# Mutating a minibinder against a MULE transposase domain-containing protein

The target was the MULE transposase domain-containing protein from Plectus sambesii, possibly a single domain of it.

Target sequence: MNFLLHNSGVDDENRVLMFGTTNSVASLSRSAKIHADGTFRITPAPFKQFYVLHYEENNKLYPGVFVLLPGKTKRLYDKMLQTLQTFCRYEVMSVVTDFEFQAIQSFGDVFGVPVEGCYFHFAQAIMKNA

Starting minibinder sequence: NKEWITVLGAIILPIASEYDKNGKEISIAYIFIILENKKGEIKAPLIPVIYSDDKEIKEFAEKEKKKIVKEYKKKGIKVEVKN

The two are predicted to dock like this:
């Protein structure tokens, strides 16, 4: 069973890998609120950040798409989100992300919805607690 | 394409938890392992596991990495493991 959604390629200076299932992407696409955050603790080299987009269902957060990013620039977040939009249409009406300026700007620019910052790192908690 | 493979890492994806009759937490997770061949093609096999604590799930992840390494080496494929 292959969990891979996207590989931007080994020759890509700004390489991005994305992971998920057909069902988790579909659930993410239907969610009115998307929660996203990143962590550096378990990120495999040569990547710098493990970033997770979560969908909300029955007031609980579930991981939808997992992304390996080589950094934290707006350009990289734009690339991630633009790639995500090639999979399907998203019904998102608002986004909650960590208090990272580049991520907030990217979600706002790409999805055109309100974006809030959050002090807590949901990806780190989910990887430990589920 | 099958000439060698690199294990980029293993990632633990928690799914659910419950408690047994003694109050001990029992958790379910997926482990997915990121494999890259010489051409940059990626495979990410997804392995379901049951575990009780963080130490156990980390041991399972390491065990699954070693199992995959062994399977590829058995096929005569050179294996590199990144940390």
């Amino acid at each position: 069973m292959n969990f891979l959604l996207h590989n931007s390629g080994v020759d890509d200076e700004n390489r991005v890998l994305m992971f998920g299932t057909t069902n988790s992407v579909a659930s993410l696409s239907r969610s009115a609120k998307i929660h996203a955050d990143g962590t550096f603790r378990i990120t495999p080299a040569p990547f710098k950040q493990f970033y997770v987009l979560h969908y909300e269902e029955n007031n609980k957060l579930y991981p939808g798409v997992f992304v390996l990013l080589p950094g934290k620039t707006k350009r990289l977040y734009d690339k991630m989100l633009q790639t995500l939009q090639t999979f399907c249409r998203y019904e998102v009406m608002s986004v909650v992300t960590d208090f990272e300026f580049q991520a907030i700007q990217s979600f706002g620019d790409v999805f055109g919805v309100p974006v809030e910052g959050c002090y807590f790192h949901f990806a780190q908690a989910i990887m430990k607690n589920a | 394409n099958k000439e060698w493979i690199t294990v980029l890492g293993a990632i633990i994806l928690p799914i659910a938890s419950e408690y047994d009759k003694n109050g001990k937490e029992i958790s379910i997770a997926y482990i997915f392992i990121i494999l890259e061949n010489k051409k940059g093609e990626i495979k990410a096999p997804l392995i379901p596991v049951i575990y009780s604590d963080d130490k156990e799930i980390k041991e399972f992840a390491e065990k699954e990495k070693k199992k995959i390494v062994k399977e590829y080496k058995k096929k005569g494929i050179k294996v590199e493991v990144k940390n």

All structures and binding effects described here were computed, not measured.

## Design 1

The mutation p.Phe32Leu changed a second-strand binder residue that rested against target Phe3 and Phe19. Predicted binding was stronger, and this design became the incumbent. Leucine kept both contacts, although binder Ala44 lost its backbone hydrogen bonds to target Asn2 and Phe3. A smaller hydrophobic side chain may have fitted more easily between the rings.

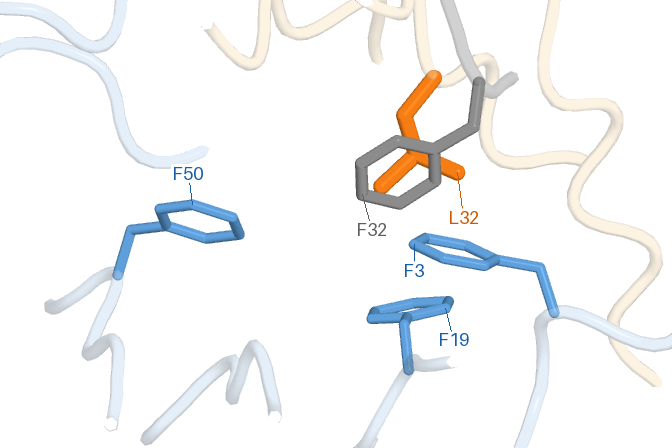
Binder p.Phe32Leu with target Phe3, Phe19 and Phe50, showing the old side chain in gray, the new in orange and target residues in blue. In every panel, a dashed line is a polar contact in that particular model; the text follows the consensus of the predictions, so the two can differ.

## Design 2

In the binder's fourth strand, p.Tyr51Phe removed a hydroxyl from a residue with no consistent target contact. The design scored level with the incumbent, which stayed. Phenylalanine also made no lasting contact, suggesting the hydroxyl mattered little.

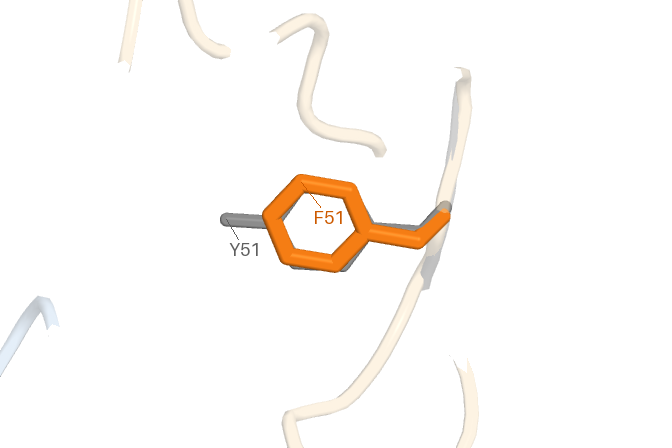
Binder p.Tyr51Phe, with the old binder overlaid on the new pose and no target residue near enough to draw.

## Design 3

The pair p.Gly40Thr/p.Ala61Glu altered the binder's third strand and helix. Gly40 had hydrogen-bonded through its backbone to target Asn7 and Arg15, while Ala61 lay against target Asn129. Predicted binding was weaker. The binder shifted: Thr40 kept the Asn7 bond and touched target Val10 but lost Arg15, and Glu61 had no stable contact. Either mutation could have been responsible.

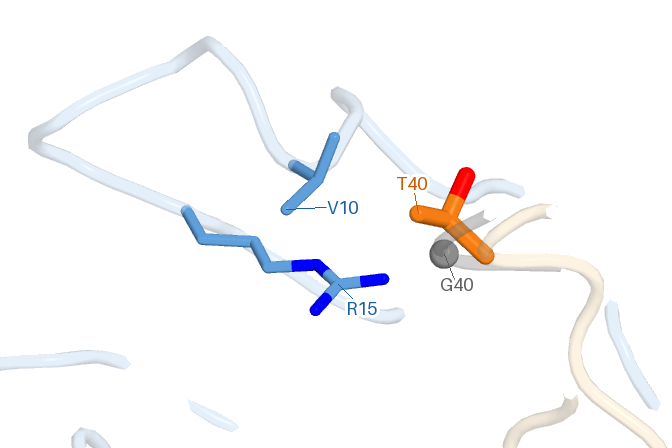
Binder p.Gly40Thr with target Val10 and Arg15.

## Design 4

With p.Lys39Phe, an aromatic ring replaced a binder loop lysine that grazed target Val10. Predicted binding was essentially unchanged, and the incumbent remained. The ring also only brushed Val10, so its hydrophobic surface apparently found little use.

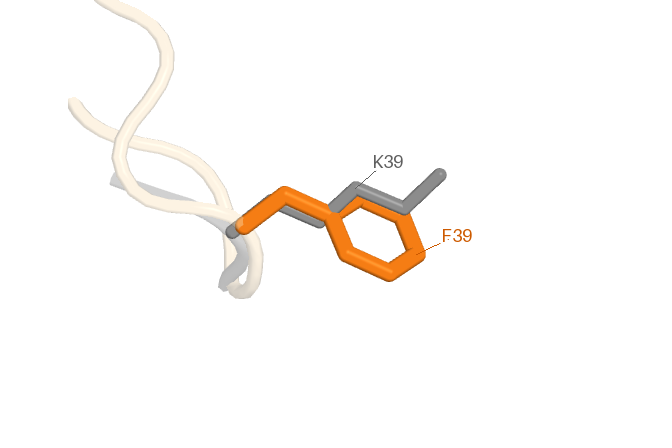
Binder p.Lys39Phe, with no target residue near enough to draw.

## Design 5

The mutation p.Gly40Glu revisited the binder glycine whose backbone bonded to target Asn7 and Arg15. This design scored far below the incumbent. No reliable binding arrangement emerged, despite the possibility of pairing glutamate with arginine. Taken with the threonine design, this suggested that the site needed glycine's small size or backbone freedom.

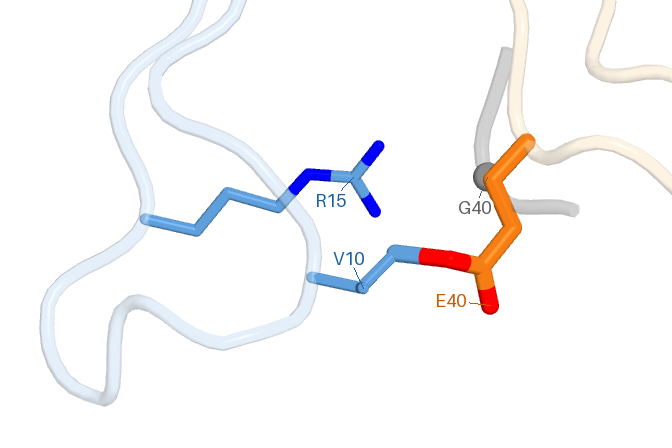
Binder p.Gly40Glu with target Val10 and Arg15.

## Design 6

In the binder's first strand, p.Pro14Gln replaced a proline nestled against target Ala125 and Ile126. Predicted binding was much weaker, and the binder's placement became uncertain. The compact, nonpolar ring probably suited this patch better than a flexible amide, and may also have shaped the strand.

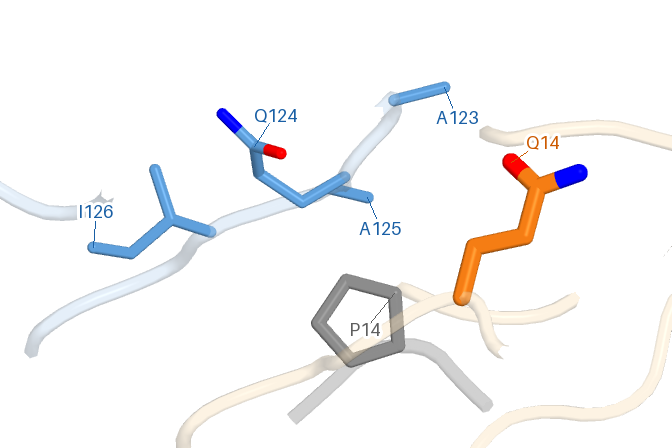
Binder p.Pro14Gln with target Ala123, Gln124, Ala125 and Ile126.

## Design 7

The mutations p.Ile34Thr/p.Glu36Gln both fell in the binder's second strand, where Ile34 touched target Phe19 and Glu36 formed a salt bridge with target Arg15. The result scored well below the incumbent, with no dependable pose. Reduced hydrophobic surface and a lost negative charge were both plausible causes, which this design could not separate.

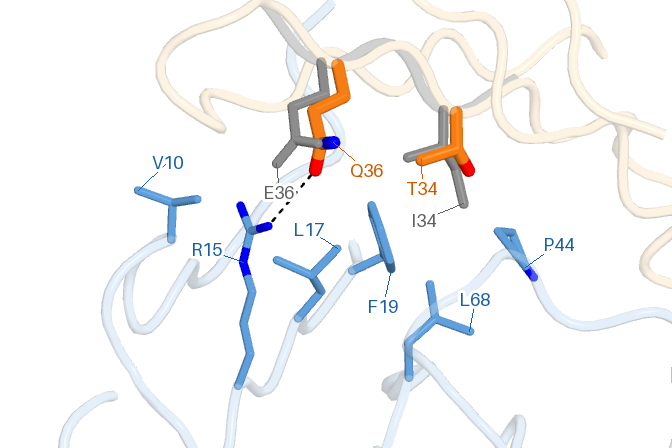
Binder p.Ile34Thr/p.Glu36Gln with target residues including Arg15, Leu17 and Phe19.

## Design 8

The mutation p.Ile11Glu put a charge in the binder's first strand, where isoleucine had leaned on target Pro44 and Phe50. Predicted binding became far weaker. The complex could not be modelled with confidence, plausibly because burying a carboxylate against nonpolar rings is costly.

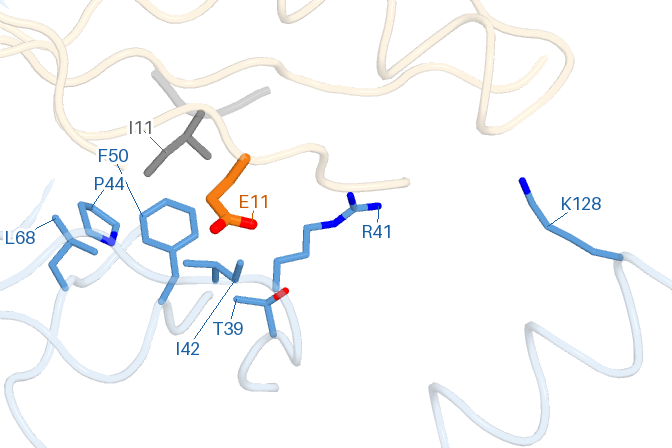
Binder p.Ile11Glu with target residues including Ile42, Pro44 and Phe50.

## Design 9

Earlier in that strand, p.Leu8Asn replaced a binder leucine that only skimmed target Pro44 and Ala45. The design scored below the incumbent. Asparagine held no regular contact. So marginal a loss did not fully explain the result, though asparagine's low strand preference may have contributed.

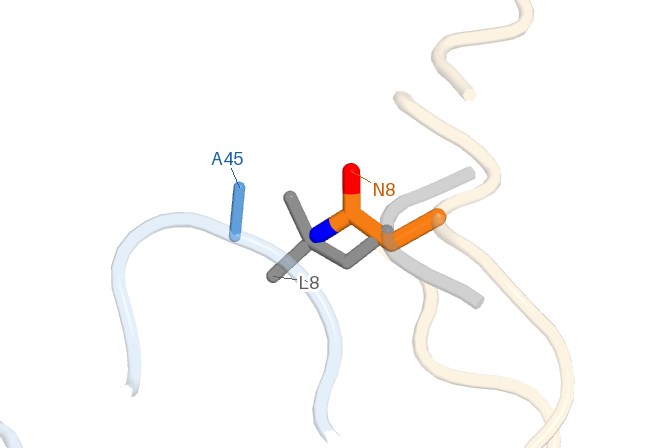
Binder p.Leu8Asn with target Ala45.

## Design 10

The mutation p.Ile11His placed a polar ring at the binder position contacting target Pro44 and Phe50. Weaker binding was predicted. The binder moved, and histidine met target Thr43 and Pro44 but not Phe50. It cost less than glutamate had, yet both results pointed to a preference for a hydrophobic side chain.

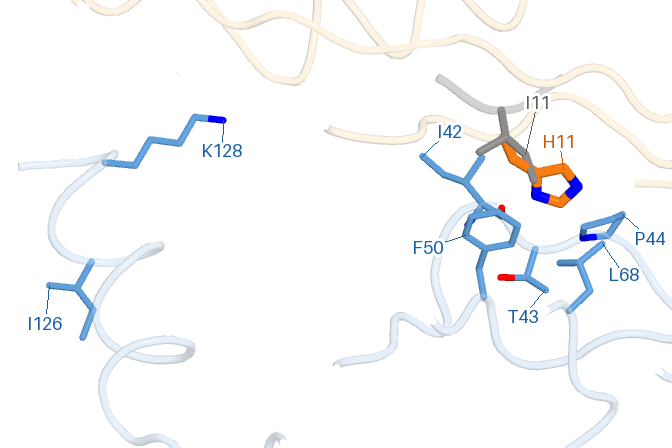
Binder p.Ile11His with target residues including Thr43, Pro44 and Phe50.

## Design 11

In a binder loop, p.Ala44Val enlarged a residue that sat against target Phe19. This scored below the incumbent. Valine reached target Phe3 as well as Phe19, but the pose changed and binder Leu32 came away from Phe19. The added bulk probably pushed neighbouring contacts apart.

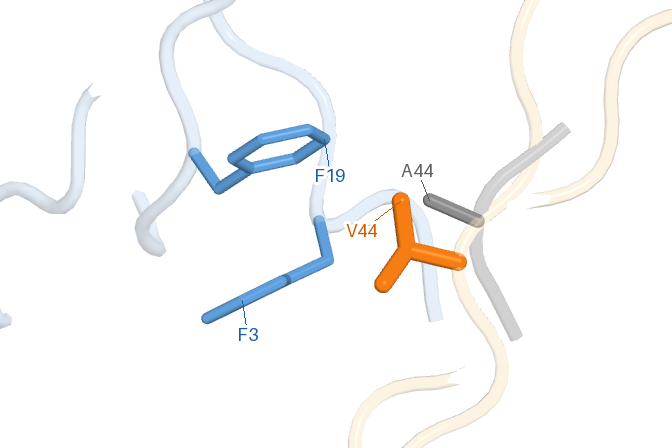
Binder p.Ala44Val with target Phe3 and Phe19.

## Design 12

The mutation p.Ile42Gln changed a third-strand binder residue packed against target Leu4 and Leu17. Predicted binding was far weaker, and no trustworthy pose was found. The leucines offered an amide no side-chain hydrogen-bond partners, which likely made glutamine a poor substitute.

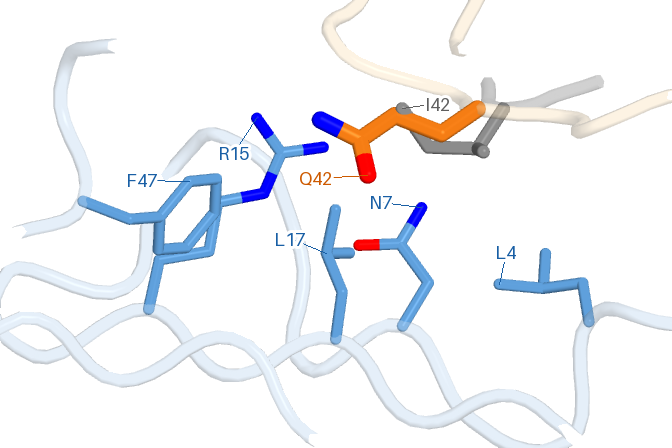
Binder p.Ile42Gln, overlaid on the earlier design's pose, with target residues including Leu4 and Leu17.

## Design 13

The pair p.Asp54Val/p.Asn83Met changed binder Asp54, a helix residue without lasting target contact, and the terminal Asn83, which grazed target Ala45. The design scored above the incumbent and replaced it. Val54 met target Met127, and Met83 met target Pro44. Binder Ala44 regained its backbone bonds to target Asn2 and Phe3, and binder Leu46 formed one with target Met1. Added hydrophobic contact may have helped, but neither mutation was tested alone.

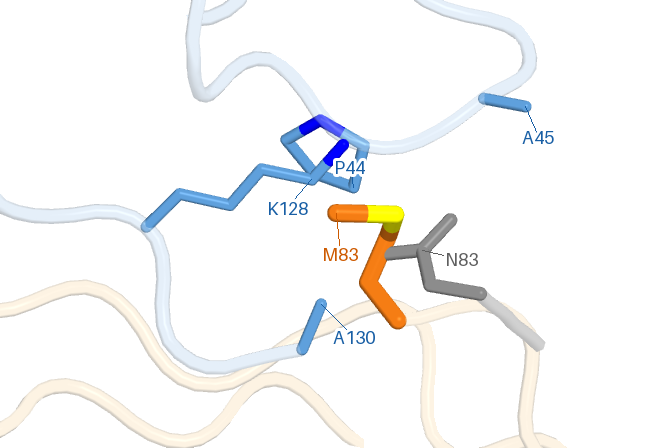
Binder p.Asn83Met with target Pro44, Ala45, Lys128 and Ala130.

## Design 14

In the binder's first strand, p.Tyr19Gln replaced a tyrosine with no persistent target contact. Predicted binding was weaker. Glutamine made none either. Elsewhere, binder Ala10 and Glu62 gained hydrogen bonds to target Asn129, and binder Leu13 reached target Ile126. However, binder Ala44 lost its bond to target Asn2, and binder Leu46 left target Met1. The effect was presumably indirect, and its cause remained unclear.

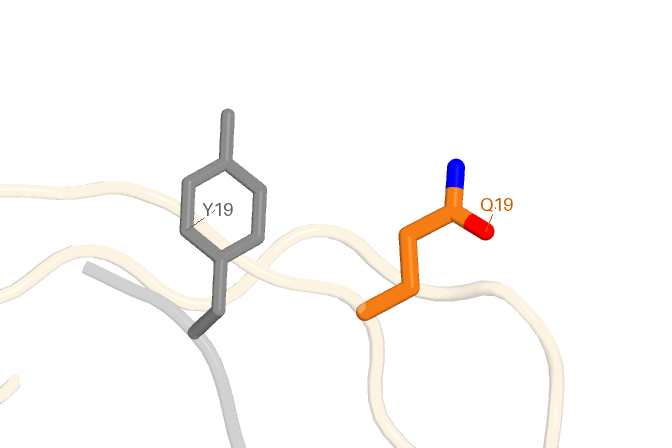
Binder p.Tyr19Gln, with the old binder overlaid on the new pose and no target residue near enough to draw.

## Design 15

The mutation p.Leu46Phe changed a fourth-strand binder residue that touched target Met1 and Phe3 and shared a backbone hydrogen bond with Met1. Stronger binding was predicted, making this the incumbent. Phenylalanine gave up that bond but covered target Met1, Asn2 and Phe3. Binder Ala10 gained packing and a backbone bond with target Asn129, and binder Leu13 reached target Ile126. The broader ring probably matched the target's N-terminal surface better.

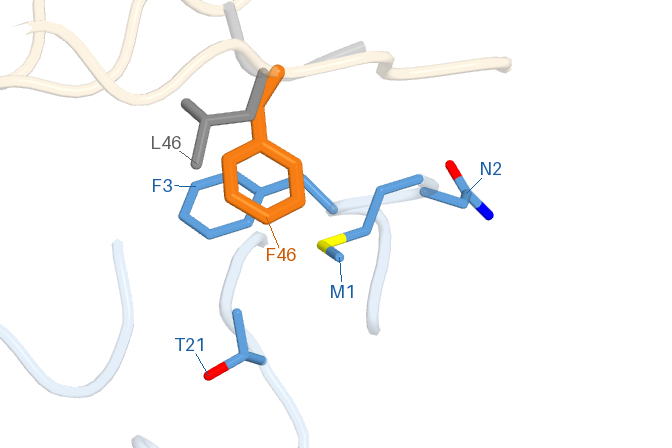
Binder p.Leu46Phe with target Met1, Asn2, Phe3 and Thr21.

## Design 16

The mutation p.Glu36Asn shortened and neutralised the binder's salt-bridge partner for target Arg15. The design scored far below the incumbent and had no convincing pose. Both designs that removed this charge fared badly, suggesting that an amide could not stand in for the carboxylate.

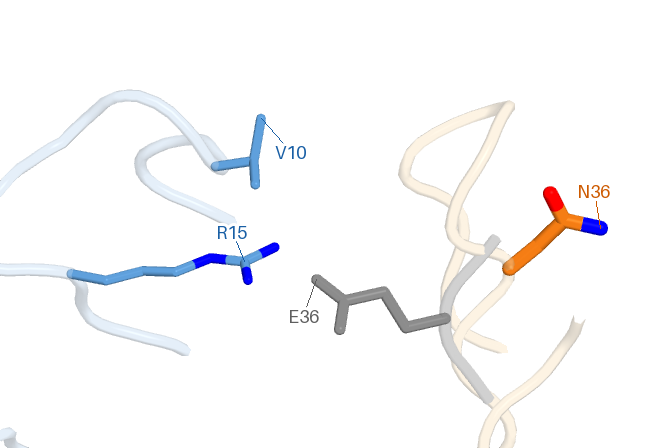
Binder p.Glu36Asn, overlaid on the earlier design's pose, with target Val10 and Arg15.

## Design 17

The pair p.Pro45Glu/p.Glu62Gln altered a binder loop proline that brushed target Met1 and a helix glutamate that touched and hydrogen-bonded to target Asn129. Predicted binding was much weaker. The binder shifted, with Glu45 grazing target Met1 and Phe3 and Gln62 making no stable contact. Binder Ile42 gained target Phe19, but binder Ala10 and Ile12 lost backbone bonds to target Asn129 and Met127, respectively. Disrupted backbone pairing was a likely cost, attributable to neither mutation individually.

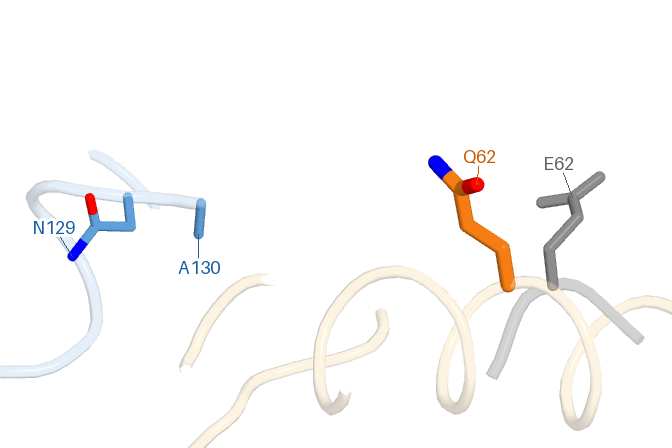
Binder p.Glu62Gln with target Asn129 and Ala130.

## Design 18

Within the binder's helix, p.Lys65Pro replaced a lysine in glancing contact with target Asn129. It scored far below the incumbent. Proline kept no contact, binder Lys58 lost its packing against target Met127 and its backbone bond to target Ala130, and binder Ile15 left target Phe66. Lacking a backbone amide hydrogen, proline probably distorted the helix.

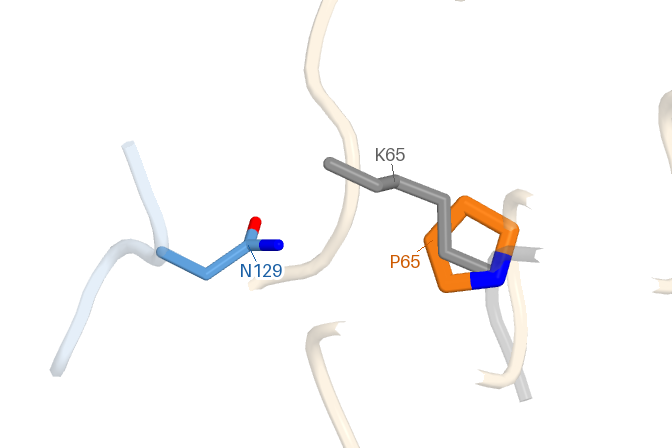
Binder p.Lys65Pro with target Asn129.

## Design 19

The mutation p.Ala44Leu enlarged the binder alanine that now touched target Phe3, Leu4 and Phe19 and bonded through its backbone to target Asn2 and Phe3. Predicted binding was far weaker. Leucine kept the packing but lost those bonds, and the pose shifted. Binder Ile11 gained target Phe19, while binder Ala10 and Ile12 lost their backbone bonds to target Asn129 and Met127. As with valine, crowding was the likely explanation.

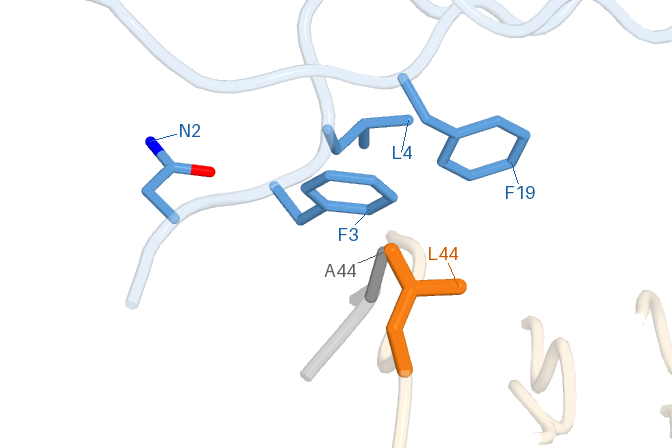
Binder p.Ala44Leu with target Asn2, Phe3, Leu4 and Phe19.

## The final incumbent and what the target favored

Design 15, carrying p.Phe32Leu/p.Leu46Phe/p.Asp54Val/p.Asn83Met, was the best overall. It scored far above the starting minibinder, with a confidently predicted interface.

Final sequence: NKEWITVLGAIILPIASEYDKNGKEISIAYILIILENKKGEIKAPFIPVIYSDVKEIKEFAEKEKKKIVKEYKKKGIKVEVKM

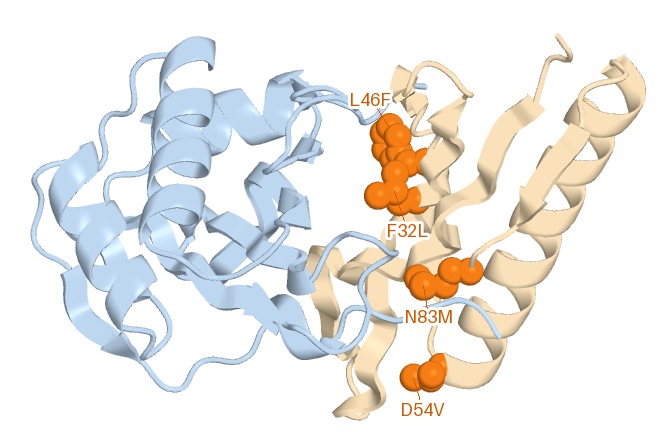
The whole final complex, with the target in pale blue, the binder in pale orange and side chains differing from the start as orange spheres.

The predictions favored well-fitted hydrophobic side chains around the target's N-terminal region: binder Leu32 against target Phe3 and Phe19, binder Ile42 against target Leu4 and Leu17, and binder Phe46 over target Met1 to Phe3. Binder Ile34 also contacted target Phe19 but was never tested alone. Nonpolar residues were likewise preferred at binder Ile11, facing target Pro44 and Phe50, and at binder Pro14, facing target Phe122, Ala125 and Ile126. Binder Val54 and Met83 helped as a pair, though neither was among the final design's main contacts.

The favored polar contacts were a salt bridge from binder Glu36 to target Arg15 and backbone bonds from small residues, binder Gly40 to target Asn7 and Arg15, and binder Ala44 to target Asn2 and Phe3. Binder Ala10, Ile12, Lys58 and Glu62 held the target's C-terminal end, from Met127 to Ala130. The predictions argued against polar replacements in the hydrophobic patches, neutralising binder Glu36, enlarging binder Gly40 or Ala44, and putting proline at binder helix position 65. They also favored keeping binder Leu8 and Tyr19, despite their little or no contact with the target.